Interviewer: The target is a MerR family transcriptional regulator from Alphaproteobacteria.

Target sequence: MPEAFRIGELSRRSGRSIHTIRWYEAQGLMPGVTRDAGGRRVYASDHVIWLELVDRLRLTGMSVAEIRAYARHVREGRAGRPRLRDILAAHAAETGRRIEDLREAKSFIERKIRFYDDWITTGVRPAIPKRPKPRP

Starting minibinder: MRTLAEAIRLARRLYRGVRVSETHRREFEEAIAELIAKVRAGEVSDRDGLGTLEAILEFHVLLPREKRRVLREVFGE

Folding the sequences together gives this model.
Amino acid sequence: MPEAFRIGELSRRSGRSIHTIRWYEAQGLMPGVTRDAGGRRVYASDHVIWLELVDRLRLTGMSVAEIRAYARHVREGRAGRPRLRDILAAHAAETGRRIEDLREAKSFIERKIRFYDDWITTGVRPAIPKRPKPRP
Amino acid sequence: MRTLAEAIRLARRLYRGVRVSETHRREFEEAIAELIAKVRAGEVSDRDGLGTLEAILEFHVLLPREKRRVLREVFGE
């Protein structure tokens, strides 16, 4: 979509209130907003995608300071693109590691559930399976 | 409808129950403190303060289900 639009259309497409979008701008979290000849703010499809990215970065643990730094590199245009790629790659790798840690934790909990299911069913405390040592 | 002060108090109470890191909790509290300071200074009206509080909650409540619940409880959505 090459067309430009106003804040009302960004609000509709992103599902964010106009107040929220303006708050993002005030916080330095909304790069690439331009103005038309009348001085009105102009948005594009890239801003819809940006807001979605911010949600995912926050959900996966990126701080406000880190997202501001990312936004600064977006404002650098072509010169910033290698740094943007590196930030996202490092974040994806870190997120992947945390997913594996949580998967292991969930598996342990599921084994504990089965331990209690057996105890409840038989009335006899099950044997405790030998566990690998936790990592430091 | 809640006043801004009531909405802020409820938002802080609900936020204690959301699943976030200590860094994210600190960032939330900093955003709230900034809002309170601006309202006390007369820089933000109560009406605009409610909109700012909504933005703070939309940004700082990370899990979608918790976000919908918190926004509903504070603003009646």

Designer: All structures and effects on binding here are computed, not measured.

Interviewer: What happens with tyrosine in place of the binder's Asp48 and leucine in place of Ala55?

Designer: Asp48 has no lasting contact, while Ala55 rests against the target's Thr20 and Trp23. The pair is expected to reduce affinity. No reliable complex emerges, and neither replacement can be singled out.

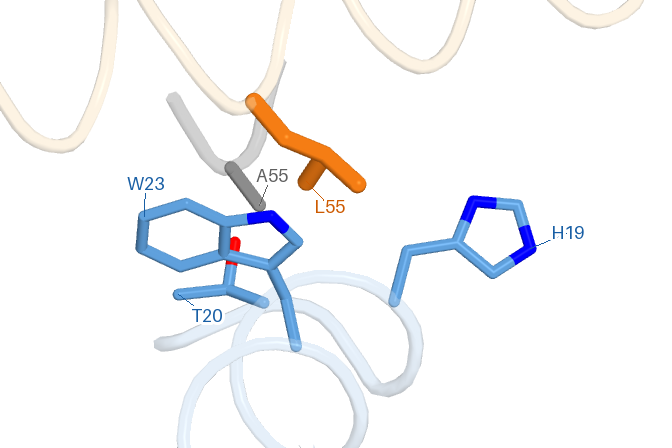
Leucine in place of Ala55 near target His19, Thr20 and Trp23, with the old side chain gray, the new orange and target residues blue. Here and below, any dashes link polar atoms that lie close in one sampled model; only those that persist from model to model count as bonds in the text.

Interviewer: And phenylalanine in place of Ala31, on the binder's second helix?

Designer: Ala31 makes no consistent contact. This replacement is expected to enhance affinity, so the variant becomes the reference, the design to beat. The ring meets the target's Trp23, Gln27 and Val64, probably covering greasy surface that alanine cannot reach.

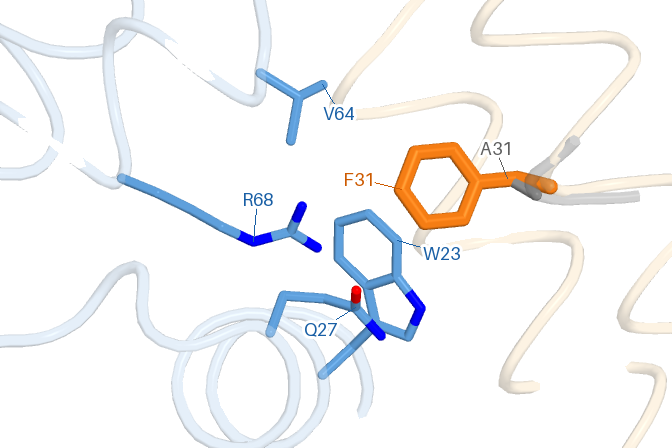
Phenylalanine in place of Ala31, with target Trp23, Gln27, Val64 and Arg68.

Interviewer: With Phe31 kept, what about tryptophan in place of His24?

Designer: His24 lies against the target's Arg58 and Gly61 and hydrogen-bonds to the Arg58 backbone. The variant is less likely to bind, by the model. Tryptophan touches both residues but loses that bond, which may explain it, and the binder's Leu63 leaves target Leu59.

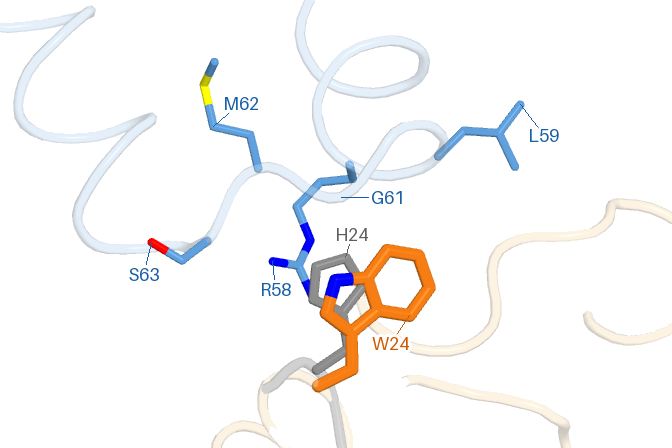
Tryptophan in place of His24, with target Arg58, Leu59, Gly61, Met62 and Ser63.

Interviewer: Phenylalanine in place of Thr52, on the third helix?

Designer: Thr52 only grazes the target's Trp23. Reduced affinity is expected. The ring does settle against Trp23, so the contacts don't explain the result.

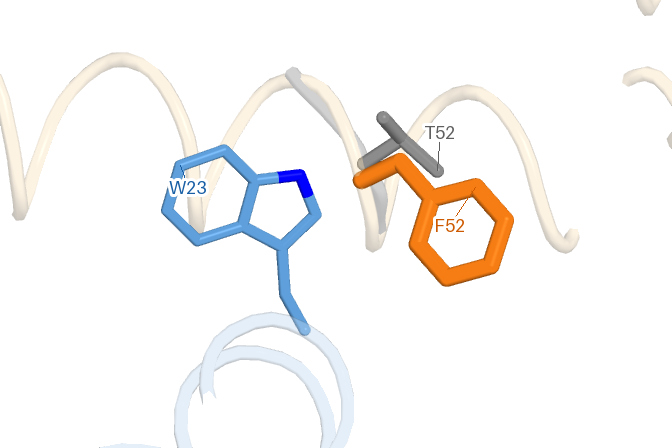
Phenylalanine in place of Thr52, with target Trp23.

Interviewer: How does tyrosine in place of Ala55 fare?

Designer: That alanine sits against the target's Thr20 and Trp23. The model makes this variant far less likely to bind. It finds no convincing arrangement, perhaps because the space is too tight for a ring.

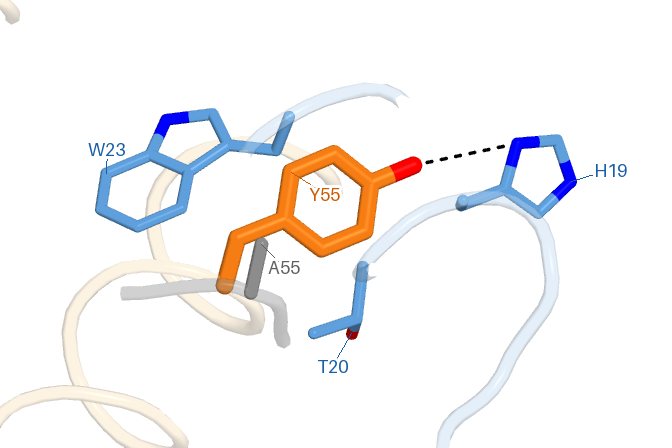
Tyrosine in place of Ala55, with target His19, Thr20 and Trp23.

Interviewer: Valine in place of Glu27?

Designer: Glu27 forms a salt bridge with the target's Arg58, touches Ser63 and Val64, and hydrogen-bonds to the Val64 backbone. Valine is expected to reduce affinity. It merely brushes Val64, and the binder's His24 loses its hold on Arg58. A short, nonpolar side chain presumably cannot supply glutamate's reach or hydrogen bonding.

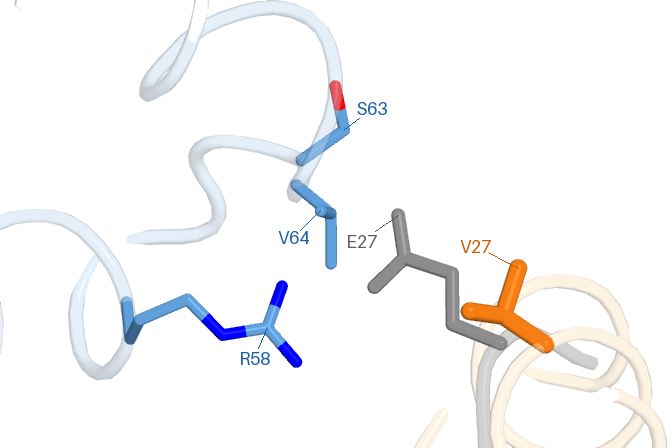
Valine in place of Glu27, with target Arg58, Ser63 and Val64.

Interviewer: What about alanine in place of Leu62, in the loop after the third helix?

Designer: Leu62 leans on the target's Arg58 and Leu59. Expected affinity is about the same, and the reference stays. Alanine keeps both contacts, while the binder's Lys67 gains a salt bridge with target Asp55, among other additions. Leucine's bulk seems dispensable.

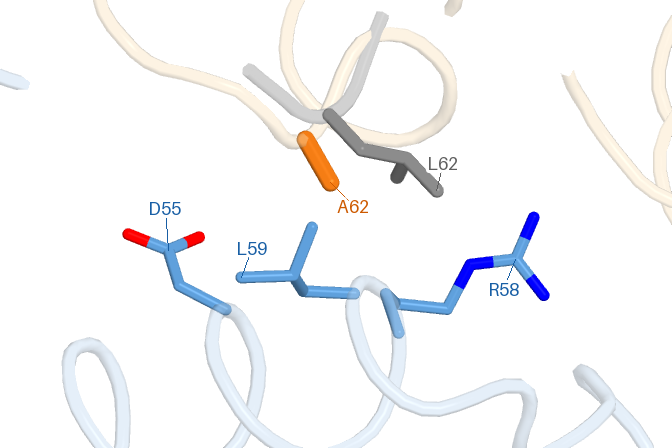
Alanine in place of Leu62, with target Asp55, Arg58 and Leu59.

Interviewer: Tryptophan in place of His24, together with isoleucine in place of Val61?

Designer: His24 holds the target's Arg58 and Gly61; Val61 has no regular partner. By the model, binding is less likely. Tryptophan touches Arg58 and Ser63 and bonds to the Met62 backbone, while isoleucine skims Arg58. That may not make up for losing histidine's bond and the binder's Leu63 contact.

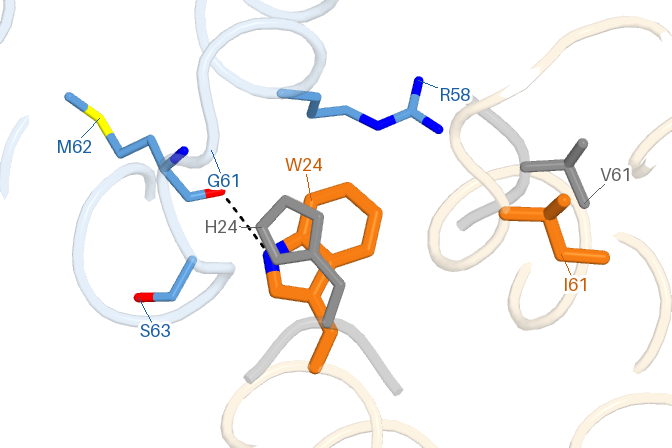
Tryptophan in place of His24 and isoleucine in place of Val61, with target Arg58, Gly61, Met62 and Ser63.

Interviewer: Serine in place of Glu58?

Designer: The binder's Glu58 touches and hydrogen-bonds to the target's Thr20. Little change in affinity is expected, so serine isn't kept. It hardly reaches Thr20, but new hydrogen bonds may compensate, from binder Glu54 to target Ser17 and from the binder's Phe59 backbone to target Arg58.

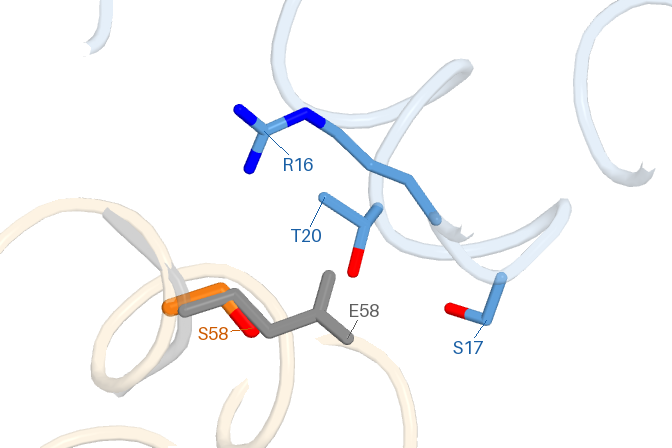
Serine in place of Glu58, with target Arg16, Ser17 and Thr20.

Interviewer: Phenylalanine in place of Thr52, with isoleucine in place of Leu71?

Designer: Thr52 brushes the target's Trp23, and Leu71, on the fourth helix, makes no lasting contact. This pair is expected to reduce affinity. Neither new side chain engages the target consistently, so the contacts offer little explanation.

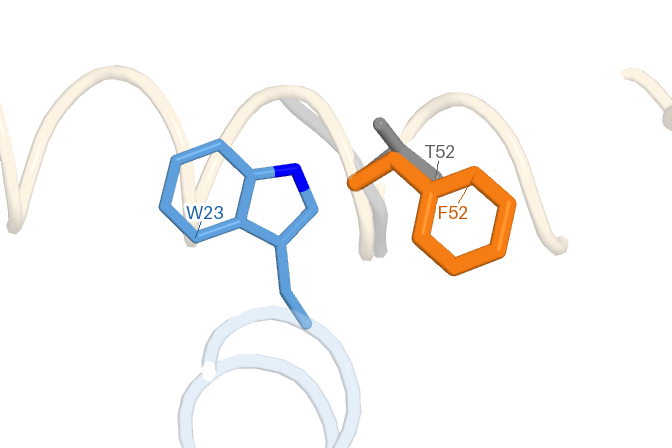
Phenylalanine in place of Thr52, with target Trp23.

Interviewer: Serine in place of Ile56 and lysine in place of Leu62?

Designer: Ile56 contacts the target's Trp23, and Leu62 its Arg58 and Leu59. Binding is much less likely, by the model, with no dependable complex. Lost hydrophobic cover on Trp23 or a positive charge beside Arg58 could be responsible.

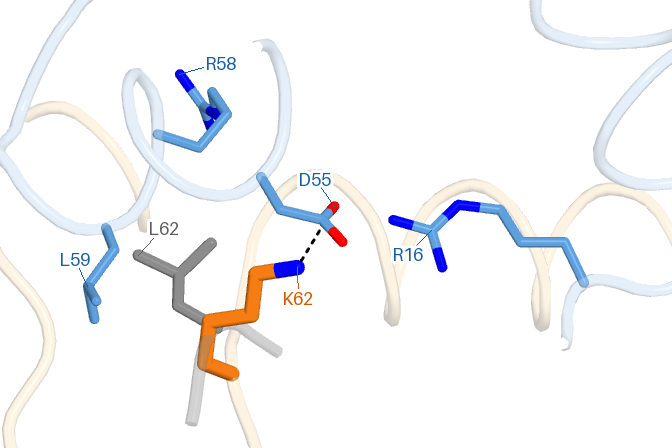
Lysine in place of Leu62, with target Arg16, Asp55, Arg58 and Leu59.

Interviewer: And leucine in place of Ala55, alone?

Designer: Alanine's partners are again the target's Thr20 and Trp23. Leucine is expected to reduce affinity. It also reaches target His19, but the binder's Ile56, Glu58 and Leu63 all lose contacts. The extra bulk probably props the helix away from the target.

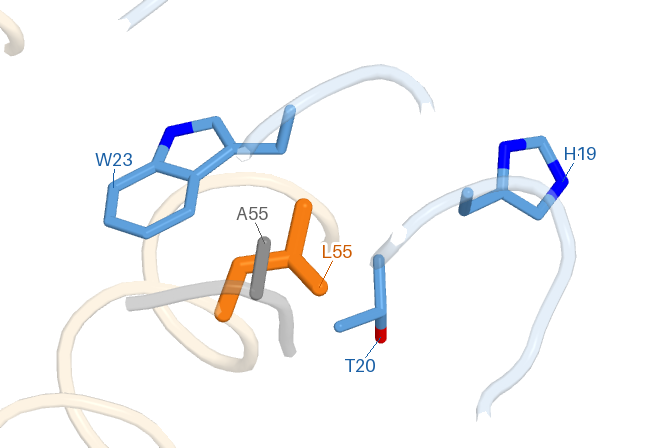
Leucine in place of Ala55, with target His19, Thr20 and Trp23.

Interviewer: Alanine in place of His24?

Designer: Histidine provides the backbone bond to target Arg58 and contact with Gly61. This variant is less likely to bind, by the model. Alanine makes no lasting contact and appears too short for this position.

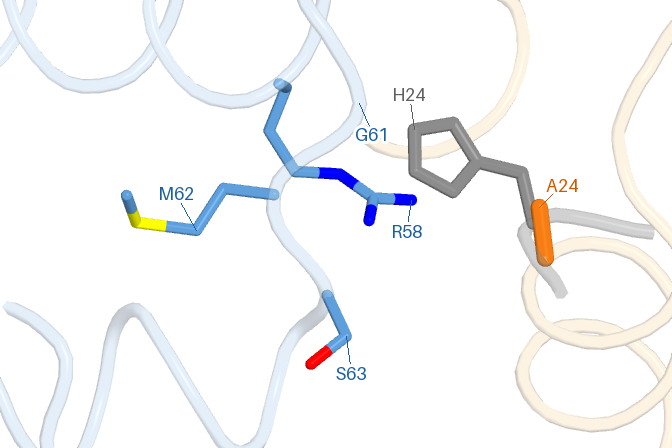
Alanine in place of His24, with target Arg58, Gly61, Met62 and Ser63.

Interviewer: Phenylalanine in place of His60?

Designer: In the reference, His60 scarcely meets the target's Arg58. Expected affinity is essentially unchanged, and histidine stays. The ring lies against target Arg58 and Val64, but that added contact brings no evident benefit.

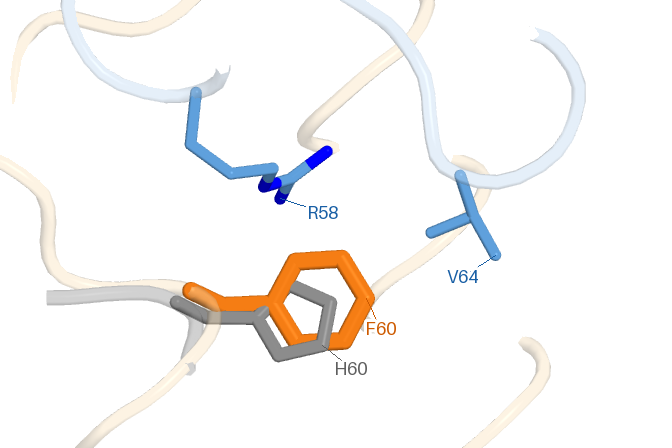
Phenylalanine in place of His60, with target Arg58 and Val64.

Interviewer: Tryptophan in place of Ile56, plus leucine in place of Glu58?

Designer: Ile56 sits on the target's Trp23, and Glu58 bonds to its Thr20. Together they are expected to reduce affinity sharply. No trustworthy complex forms. Since serine is tolerated at binder position 58, crowding at 56 is plausible, though leucine could also contribute.

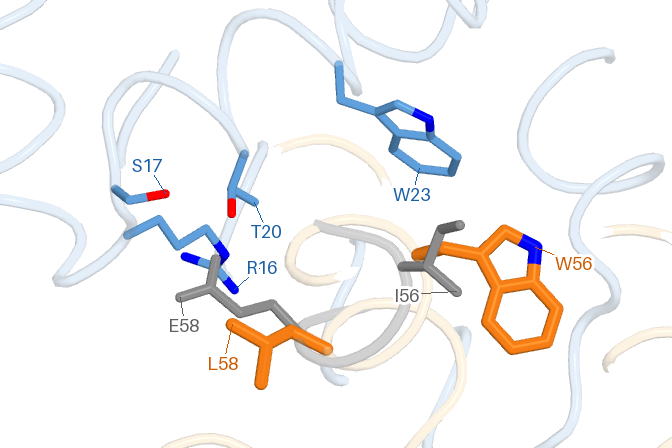
Tryptophan in place of Ile56 and leucine in place of Glu58, with target Arg16, Ser17, Thr20 and Trp23.

Interviewer: What about tryptophan in place of His24 with phenylalanine in place of Thr52?

Designer: His24 engages the target's Arg58 and Gly61, while Thr52 grazes Trp23. The combination is expected to enhance affinity greatly and becomes the reference. Trp24 covers target Arg58, Gly61 and Ser63 and hydrogen-bonds to the Gly61 and Met62 backbones. Phe52 meets target Arg22 and Trp23.

The binder's Glu27 trades its salt bridge for a bond to the target's Ala65 backbone, and binder Phe59 leaves Trp23 and gains Ser63. Each replacement fares worse alone, so together they may favor a shifted seating that suits both rings.

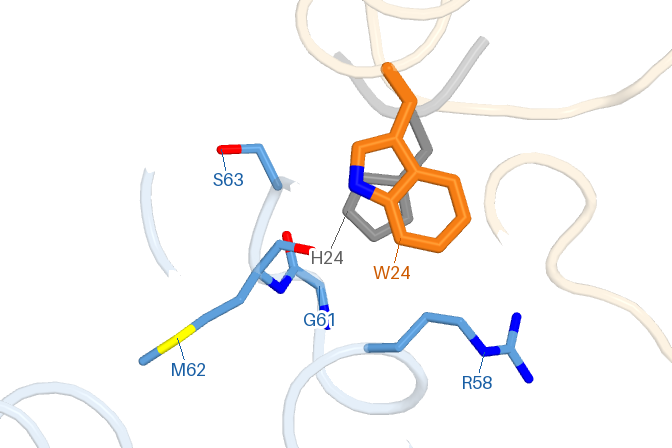
Tryptophan in place of His24, with target Arg58, Gly61, Met62 and Ser63.

Interviewer: From that reference, methionine in place of Glu27 and lysine in place of Leu62?

Designer: Glu27 touches the target's Ser63 and Val64 and bonds to the Val64 and Ala65 backbones; Leu62 touches Leu59. The variant is far less likely to bind, by the model. No credible complex appears. Methionine cannot match the carboxylate's hydrogen bonds, and lysine may be repelled by target Arg58, but their effects aren't separated.

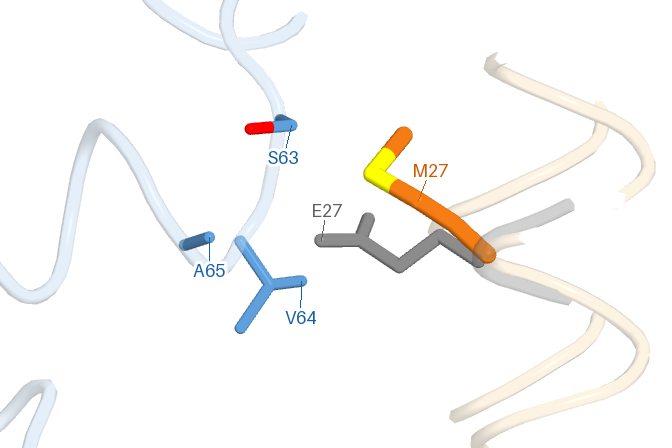
Methionine in place of Glu27, overlaid on the reference's pose, with target Ser63, Val64 and Ala65.

Interviewer: Which design comes out best?

Designer: The one carrying Trp24, Phe31 and Phe52. It has a confidently modelled interface and is far more likely to bind than the starting design, by the model.

Its sequence: MRTLAEAIRLARRLYRGVRVSETWRREFEEFIAELIAKVRAGEVSDRDGLGFLEAILEFHVLLPREKRRVLREVFGE

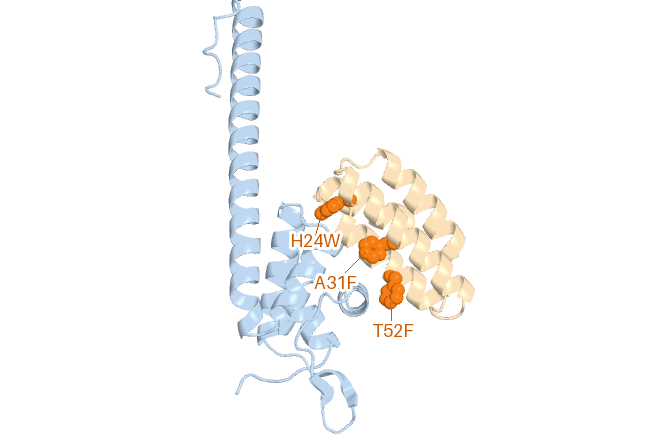
The whole final complex, target pale blue and binder pale orange, with side chains that differ from the start as orange spheres.

Interviewer: What does this target want from a binder?

Designer: The predictions favor hydrophobic cover around the target's Trp23 and Val64, supplied by the binder's Phe31, Phe52, Ile56 and Phe59, with a small alanine at 55. They also favor hydrogen bonds to the target's backbone from Gly61 to Ala65, supplied by binder Trp24 and Glu27. Trp24 and Phe52 are favored only as a pair.

Binder positions 58, 60 and 62 tolerate serine, phenylalanine and alanine respectively. The predictions argue against bulk at 55, alanine at 24 and nonpolar replacements at 27. Changing Ile56 or putting lysine at 62 also looks risky, though the evidence there comes only from paired replacements.